# A helical minibinder against a Pseudomonas TIGR02646 family protein

The binder covers two helices and their connecting loop near the C-terminus of a TIGR02646 family protein from Pseudomonas. Alanine, leucine and isoleucine form a nonpolar patch there, bordered by lysines on one helix and a row of glutamates on the other.

Target sequence: MIKVNRTRRPAAIKENSIPWRNDYLLAVASQDKVKIKTTESRYRNKAIKNELQKMFSKKCAFCESLIEHISYSHIEHFKPKSKYRGKAFQWSNLLLACGVCNGKAYKGDNFPLKNEDGPIINPTLENPSDHLSFTYDEAAGAAIIKSKSKRGETTLTLLGLNRTDLIISRSQIIKKIYALHLIYKNQKTPQEIKSEILEILNEAATATQQYSAFAKALLP

Starting binder: MSEFEIILERFEKLVKKYEKKPKNPKKRRLFRVFIKFFLRFFLNGSKSSVYKAFNIFKEFFKSFK

This is the structural model for those sequences.
């Protein structure tokens, strides 16, 4: 999870967020199941999807895994629309997220309150590194996230950010970054090798790269 | 040490062995290009393909005599 700077709302949000919200809230108040379904899905819009794809560099906002085939199902409500209906079309409430982090086994419709050690971390509003540490455990050969706060622990647990499949995927990339980091720190390493490694480490720490929070923690 | 740390250490030693041997400007440029290519390939390649690439570079560097 890295800090992501929110881009300007697309024209679709600027033009439609208020009438879409009003229609949705009226449908909910009327208990009309057909109108609820029709009005609640209007955020599934090509311009919104394309802007989120750009803002998050095709990565999940939570786990930083690349999403190979970005669809409308990857438009995530940070505050779930089922519990925060007035925020269903608010630009600041929309993220790009993978199907696993947003799935019922993890985030789903859950949004822990302050008295439940929530809310979870919003990477567009705050720096995730204030609440989470991104470490490579050499003994285990594993890229592991650790909590630095109660909100960090809630985020880590709810989103399953150390689930087995995710640790495996991260570790395949980060173990090579870690090896480069060790060679860079070796005093005997030729300068020509060190300069190329530093370029690689800086690139791996950029917002466009998978699991860049771990690569950033391994910068010299 | 991991397998990846071992192969990087072997590559470092190979580079040290040959870094002063190419006196031809064209060969020195090729030497730098292969270092860059190997490190980039190391990052993205499979274990077996990285070992194959290392052996190719080893044989290529021998030609700098």
């Amino acid at each position: 999870m890295i800090k992501v700077n929110r881009t300007r709302r697309p024209a679709a949000i600027k033009e439609n967020s208020i009438p879409w919200r009003n229609d949705y809230l009226l449908a909910v108040a009327s208990q009309d199941k057909v109108k609820i379904k029709t009005t609640e899905s209007r955020y599934r819009n090509k311009a919104i999807k394309n802007e989120l794809q750009k803002m998050f560099s095709k990565k999940c906002a939570f786990c930083e895994s690349l999403i190979e085939h970005i669809s409308y199902s990857h438009i995530e409500h940070f505050k779930p629309k089922s519990k925060y209906r007035g925020k269903a079309f608010q630009w600041s409430n929309l993220l790009l997220a993978c199907g696993v982090c947003n799935g019922k086994a993890y985030k789903g419709d859950n949004f822990p309150l302050k008295n439940e050690d929530g809310p979870i971390i919003n990477p567009t509003l705050e720096n995730p590194s204030d609440h989470l540490s991104f470490t490579y455990d050499e003994a285990a050969g594993a890229a592991i996230i650790k909590s630095k706060s109660k909100r960090g622990e809630t985020t880590l647990t709810l989103l399953g950010l150390n689930r087995t499949d995710l640790i495996i995927s991260r570790s395949q990339i980060i173990k090579k970054i870690y090896a480069l980091h060790l060679i860079y720190k070796n005093q005997k390493t030729p300068q020509e090798i060190k300069s190329e490694i530093l370029e690689i480490l800086n690139e791996a720490a950029t917002a466009t790269q998978q699991y860049s929070a771990f690569a950033k923690a391994l910068l010299p | 040490m991991s397998e990846f740390e071992i192969i990087l250490e072997r590559f470092e030693k190979l580079v040290k062995k040959y870094e002063k041997k190419p006196k031809n400007p064209k060969k020195r440029r090729l030497f730098r290009v292969f270092i860059k290519f190997f490190l980039r390939f190391f990052l993205n390649g499979s274990k077996s393909s990285v070992y194959k690439a290392f052996n190719i570079f080893k044989e290529f560097f021998k030609s700098f005599k």

All structures and binding effects described here come from computation, not measurement. The binder has 65 residues, and every higher residue number belongs to the target.

Initially, the binder's first helix lays Phe4, Leu8, Phe11 and Val15 along the target from Lys175 to Ile193. Its second helix meets the glutamate row, and the backbone around its end hydrogen-bonds to Lys176. Each step makes substitutions in the template, meaning the best design so far, and only an improvement is carried forward.

Step 1. The Leu39Met variant is predicted to bind the target far worse. Leu39, in the second helix, rests against target Glu196, whereas the variant has no reliable bound arrangement. A longer, unbranched side chain may fit poorly here, but there are no new contacts to confirm this.

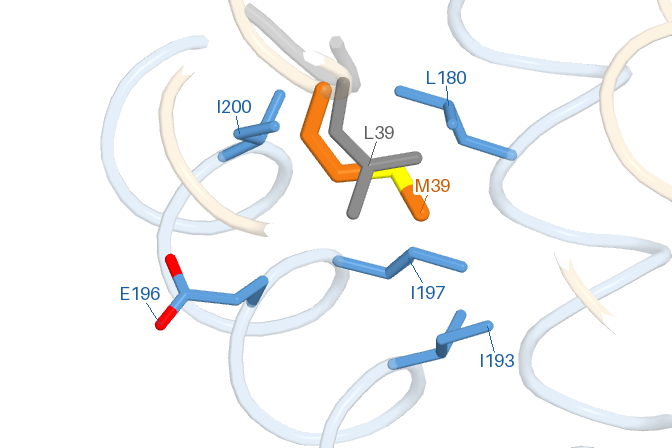
Leu39Met, with the old side chain gray, the new one orange, and target Leu180, Ile193, Glu196, Ile197 and Ile200 blue. Each close-up shows one of several predicted models, with close polar atoms joined by dashes; a bond that most other predictions lack is treated as absent in the text.

Step 2. The binder with Glu5Met/Lys36His/Lys47Ala is expected to outbind the template, and replaces it. In the first helix, Glu5 lies near the like charge of target Glu138; methionine removes that pairing, keeps Ala179 and Leu182, and reaches Ile183. In the second helix, His36 adds a hydrogen bond to the existing contact with Glu196. Position 47, in the third, has no lasting contact either way. Reduced repulsion, wider packing and the new bond could all contribute.

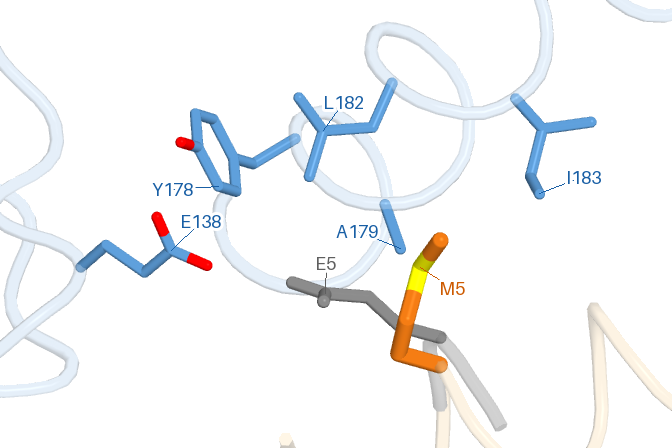
Glu5Met beside target Glu138, Ala179, Leu182 and Ile183.

Step 3. The computed effect of Glu19Met/Phe42Leu is much weaker binding. Late in the second helix, Phe42 covers target Lys176 and Leu180; leucine keeps only the backbone hydrogen bond to Lys176. Met19, in a loop, gains contact with Glu192, as do binder Arg28 and Ile35, but this apparently cannot offset the lost aromatic packing.

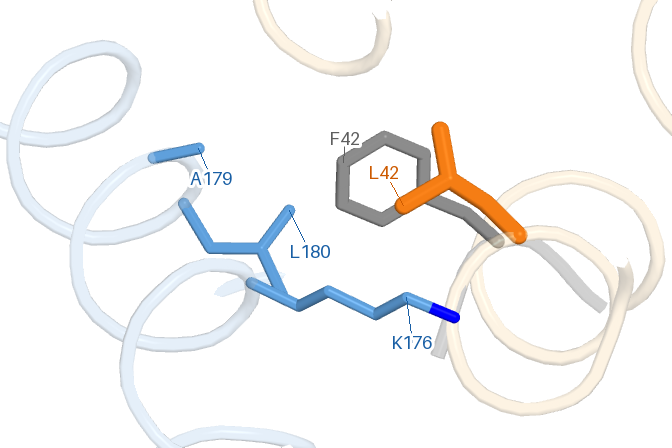
Phe42Leu with target Lys176, Ala179 and Leu180.

Step 4. With Arg32Phe in place, predicted binding falls. Arg32, in the second helix, only grazes target Glu192. Phenylalanine lies against it, while binder Lys16 loses its hydrogen bond to the Lys188 backbone. A nonpolar ring is plausibly a poorer neighbour for a carboxylate than a positive charge is.

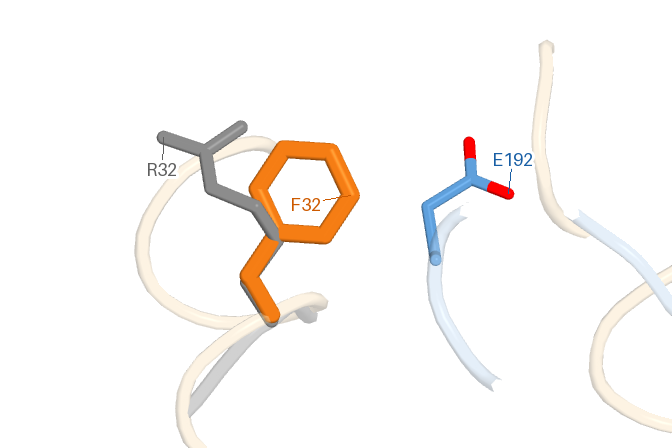
Arg32Phe beside target Glu192.

Step 5. For Glu3Asn/Phe4Leu/Val15Ile, the modelled interface binds far worse. In the template's first helix, Glu3 has no steady partner, Phe4 lies on target Lys175 and Lys176, and Val15 fits against Pro190 and Ile193. The variant cannot be placed with confidence, so contacts do not reveal which substitution matters.

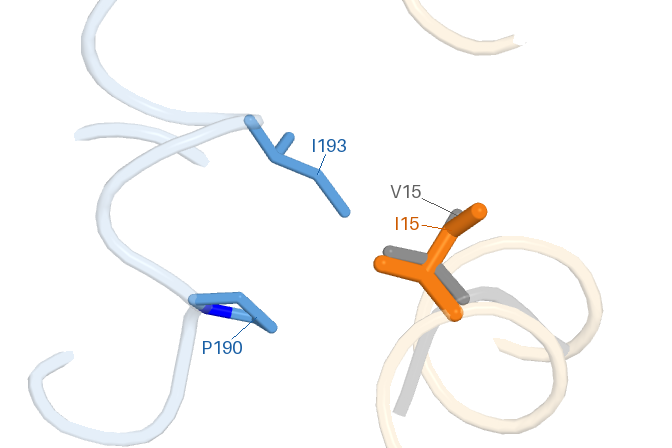
Val15Ile with target Pro190 and Ile193.

Step 6. The predicted interaction between the target and the Leu8Lys/Val15Ile variant suffers severely. Leu8 normally sits among target Ala179, Leu180 and Ile183, and no dependable complex emerges after the change. Burying a charge there is probably costly, although Val15Ile, shared with step 5, may also crowd Pro190 and Ile193.

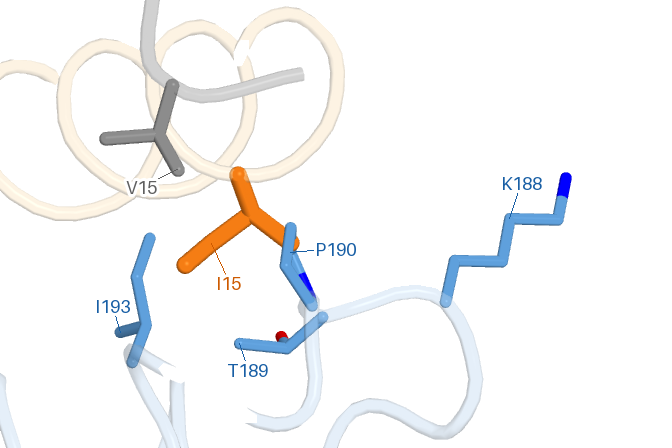
Val15Ile, overlaid on the earlier design's pose, near target Lys188, Thr189, Pro190 and Ile193.

Step 7. The Glu3Gln/Phe4Val/Lys16Glu variant is expected to bind far worse. Gln3 stays out of the interface, and Val4 gives up target Lys175 and Lys176, merely brushing Ala179. Further along the first helix, Glu16 loses the hydrogen bond to the Lys188 backbone and most of the contact with Pro190. Either loss could matter.

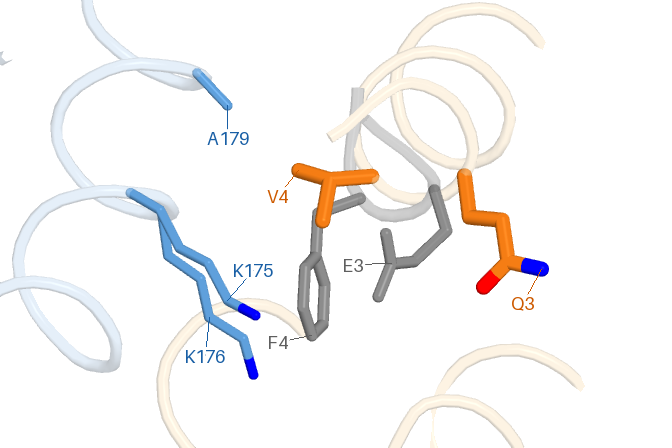
Phe4Val and Glu3Gln with target Lys175, Lys176 and Ala179.

Step 8. The binder with Arg40Thr/Gly45Glu falls far short of the template in predicted binding. Arg40, in the second helix, forms salt bridges with target Glu199 and Glu203 and leans on Ile200. Threonine loses the bridges and scarcely reaches Ile200, while Glu45, in the following loop, keeps the backbone bond to Lys176. The lost charge pairs are the likelier cause, though replacing glycine may also strain the loop.

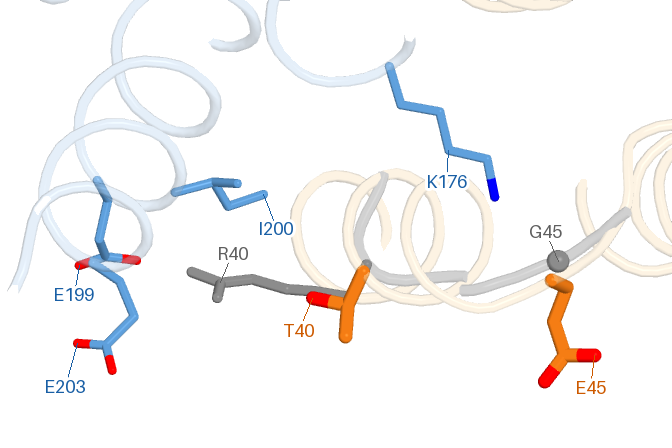
Arg40Thr and Gly45Glu with target Lys176, Glu199, Ile200 and Glu203.

Step 9. The expected effect of Phe4Ser/Phe42Tyr/Leu43Phe is weaker binding. Ser4 only skims the target lysines. Tyr42 preserves the ring packing, and its neighbour Phe43 trades Leu180 for Ile177 while keeping Ile200, but both lose their backbone bonds to Lys176. The bulkier pair may displace the helix end, at a cost that a new salt bridge from binder Arg32 to Glu192 does not repay.

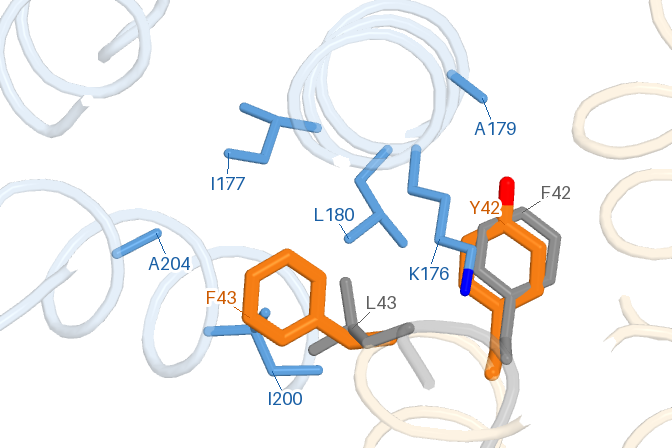
Leu43Phe and Phe42Tyr among target Lys176, Ile177, Leu180 and Ile200.

Step 10. With Phe42Asp in place, computed binding falls sharply. The ring covering target Lys176 and Leu180 is gone, and the binder finds no convincing position. Although aspartate could in principle pair with lysine, this result and step 3 suggest that the site needs a broad nonpolar face.

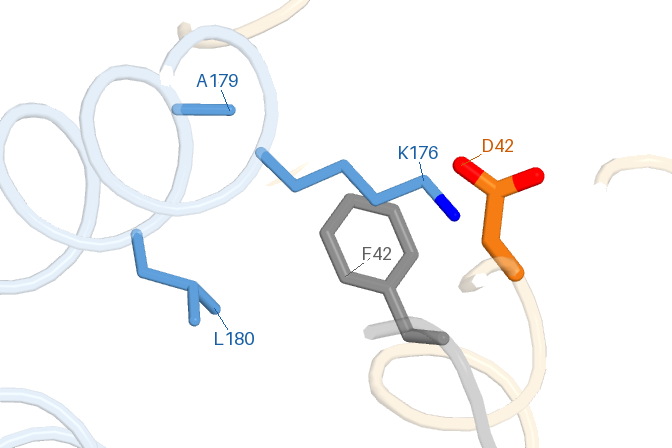
Phe42Asp, overlaid on the earlier design's pose, with target Lys176, Ala179 and Leu180.

Step 11. For Phe4His/Leu8Ile/Lys16Glu, the interface is predicted to bind far worse. All three original residues touch the target, and the variant's placement is too uncertain to separate their effects. Isoleucine branches nearer the backbone than leucine and may fit the Leu8 site poorly, while a glutamate side chain cannot donate Lys16's hydrogen bond.

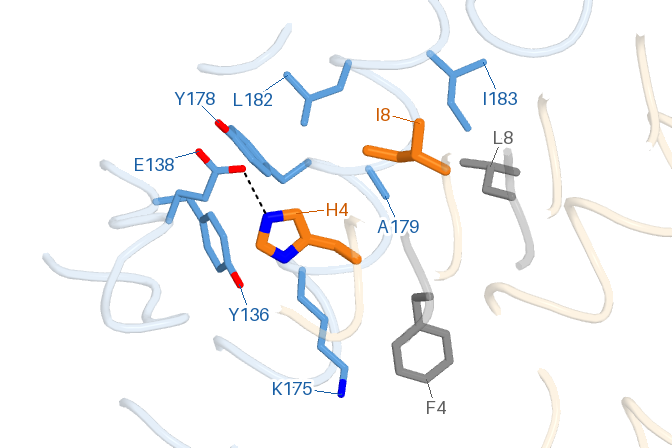
Phe4His and Leu8Ile near target Lys175, Ala179, Leu182 and Ile183.

Step 12. The modelled interaction between the target and the Glu12Lys variant benefits, making this the new template. In the first helix, lysine keeps glutamate's packing against target Thr189, Pro190 and Ile193, and binder Glu9 gains contact with Ile183. Yet the hydrogen bonds from position 12 to Thr189 and from Lys16 to Lys188 disappear, so the contacts do not readily explain the gain. A positive charge may better suit the acidic helix nearby.

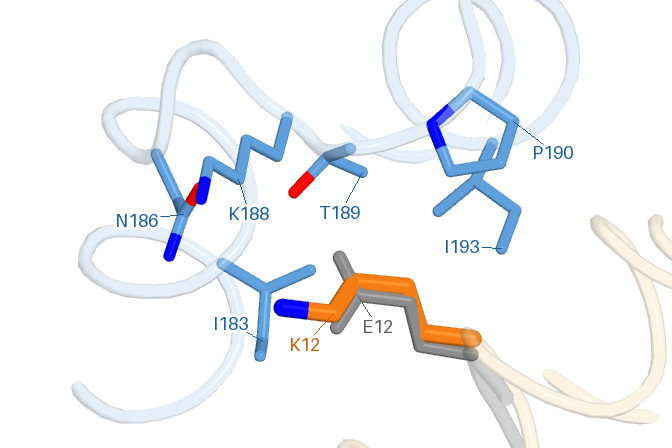
Glu12Lys with target Ile183, Thr189, Pro190 and Ile193.

Step 13. The Phe4Asp/His36Arg variant is predicted to bind better and becomes the template. Arg36 replaces histidine's hydrogen bond with salt bridges to target Glu196 and Glu199. Asp4 makes only glancing contact with Lys175 and Lys176, binder Leu39 eases away from Glu196, and Leu43 loses its backbone bond to Lys176. The new charge pairs plausibly outweigh these losses, though neither substitution is tested alone. Evidently a ring at position 4 is dispensable in this setting.

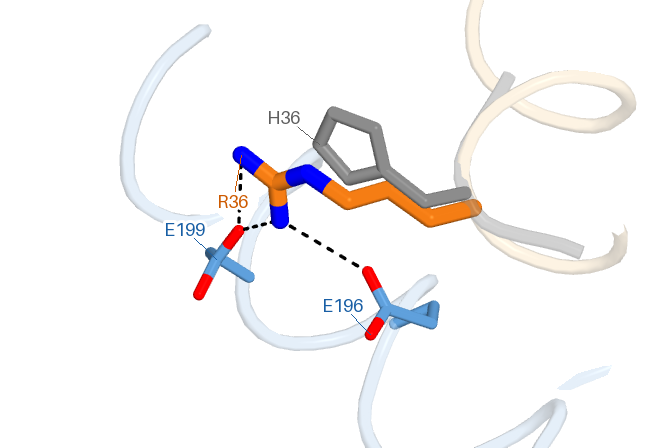
His36Arg beside target Glu196 and Glu199.

Step 14. The binder with Lys12Leu/Phe31Asp is expected to underperform the template. Leu12 retains target Ile193 but loses Thr189 and Pro190, and binder Val15 also leaves Pro190. In the second helix, Phe31 rests on Glu192, whereas Asp31 has no steady contact, and Ile35 loses Glu192 too. Both reduced loop coverage and repulsion between acids may contribute.

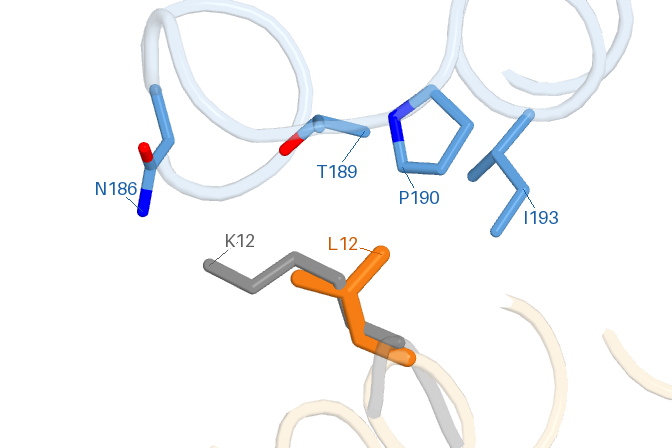
Lys12Leu with target Asn186, Thr189, Pro190 and Ile193.

Step 15. The predicted effect of Arg32Phe/Phe37Arg/Leu39Met is much weaker binding. Along the second helix, Phe32 settles on target Glu192 and Ile193, Met39 turns light contacts with Leu180, Ile197 and Ile200 into firm ones, and position 37 stays outside the interface. In the first helix, however, Met5 loses Leu182 and Ile183, and Leu8 loses Ala179. Tighter packing by one helix may lever the other away, and both Arg32Phe and Leu39Met are unfavorable alone in earlier templates.

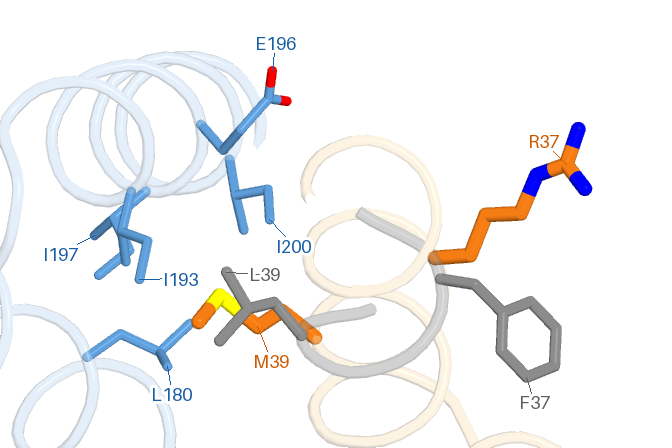
Leu39Met and Phe37Arg with target Leu180, Ile193, Ile197 and Ile200.

Step 16. With Val15Ile/Tyr18Leu/Leu43Val in place, modelled binding falls. Ile15 keeps target Ile193 but loses Pro190, Val43 exchanges Ile177 for Ile200, and binder Ile35 shifts from Glu192 to Glu196. Position 18, in the first helix, has no stable target contact either way. Small changes of shape seem to reseat the helices less favorably.

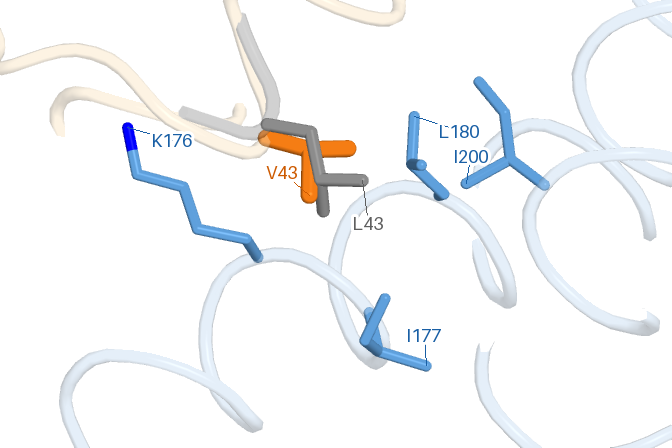
Leu43Val among target Lys176, Ile177, Leu180 and Ile200.

Step 17. For Lys12Asp, the computed interface binds worse. Aspartate still touches target Thr189 and Ile193 but misses Pro190, and binder Ile35 loses Glu192. Together with steps 12 and 14, this suggests that both length and positive charge help at position 12.

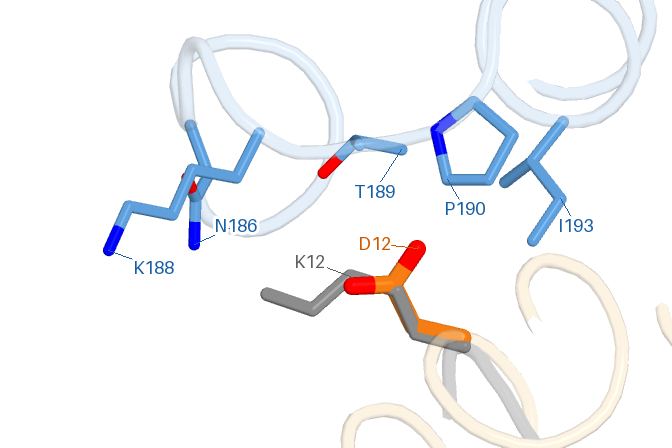
Lys12Asp near target Lys188, Thr189, Pro190 and Ile193.

The best design is the template from step 13, which carries Phe4Asp/Glu5Met/Glu12Lys/Lys36Arg/Lys47Ala and is predicted to bind far better than the starting binder.

Final binder: MSEDMIILERFKKLVKKYEKKPKNPKKRRLFRVFIRFFLRFFLNGSASSVYKAFNIFKEFFKSFK

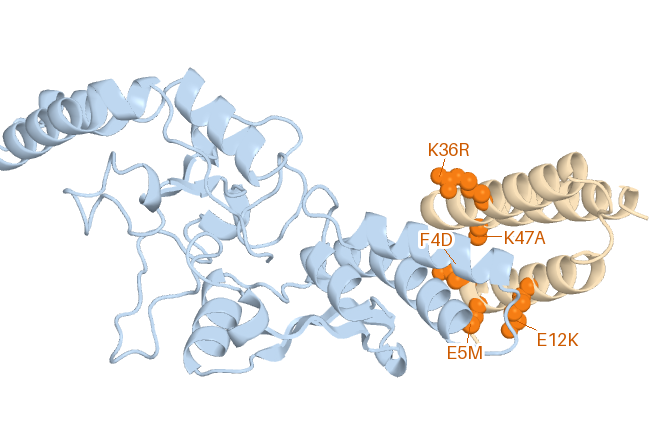
The whole final complex, with the target pale blue, the binder pale orange and the side chains that differ from the start as orange spheres.

The predictions favor a nonpolar centre with positive charges facing the glutamates. On the binder's first helix, Met5 and Leu8 cover the patch around target Ala179 and Ile183, Phe11 and a compact Val15 meet Ile193, and a long, basic residue at 12 lies along the loop. On the second, Phe31 and Ile35 rest on Glu192, and arginines at 36 and 40 pair with Glu196, Glu199 and Glu203. Phe42 and Leu43 supply nonpolar packing, while the backbone at 42 and 45 holds Lys176.

The predictions disfavor acids at 12 and 42, phenylalanine at 32 and methionine at 39. On the less direct evidence of combined substitutions, they also argue against a charge at 8, isoleucine at 15, acids at 16 and 31, and the loss of Arg40.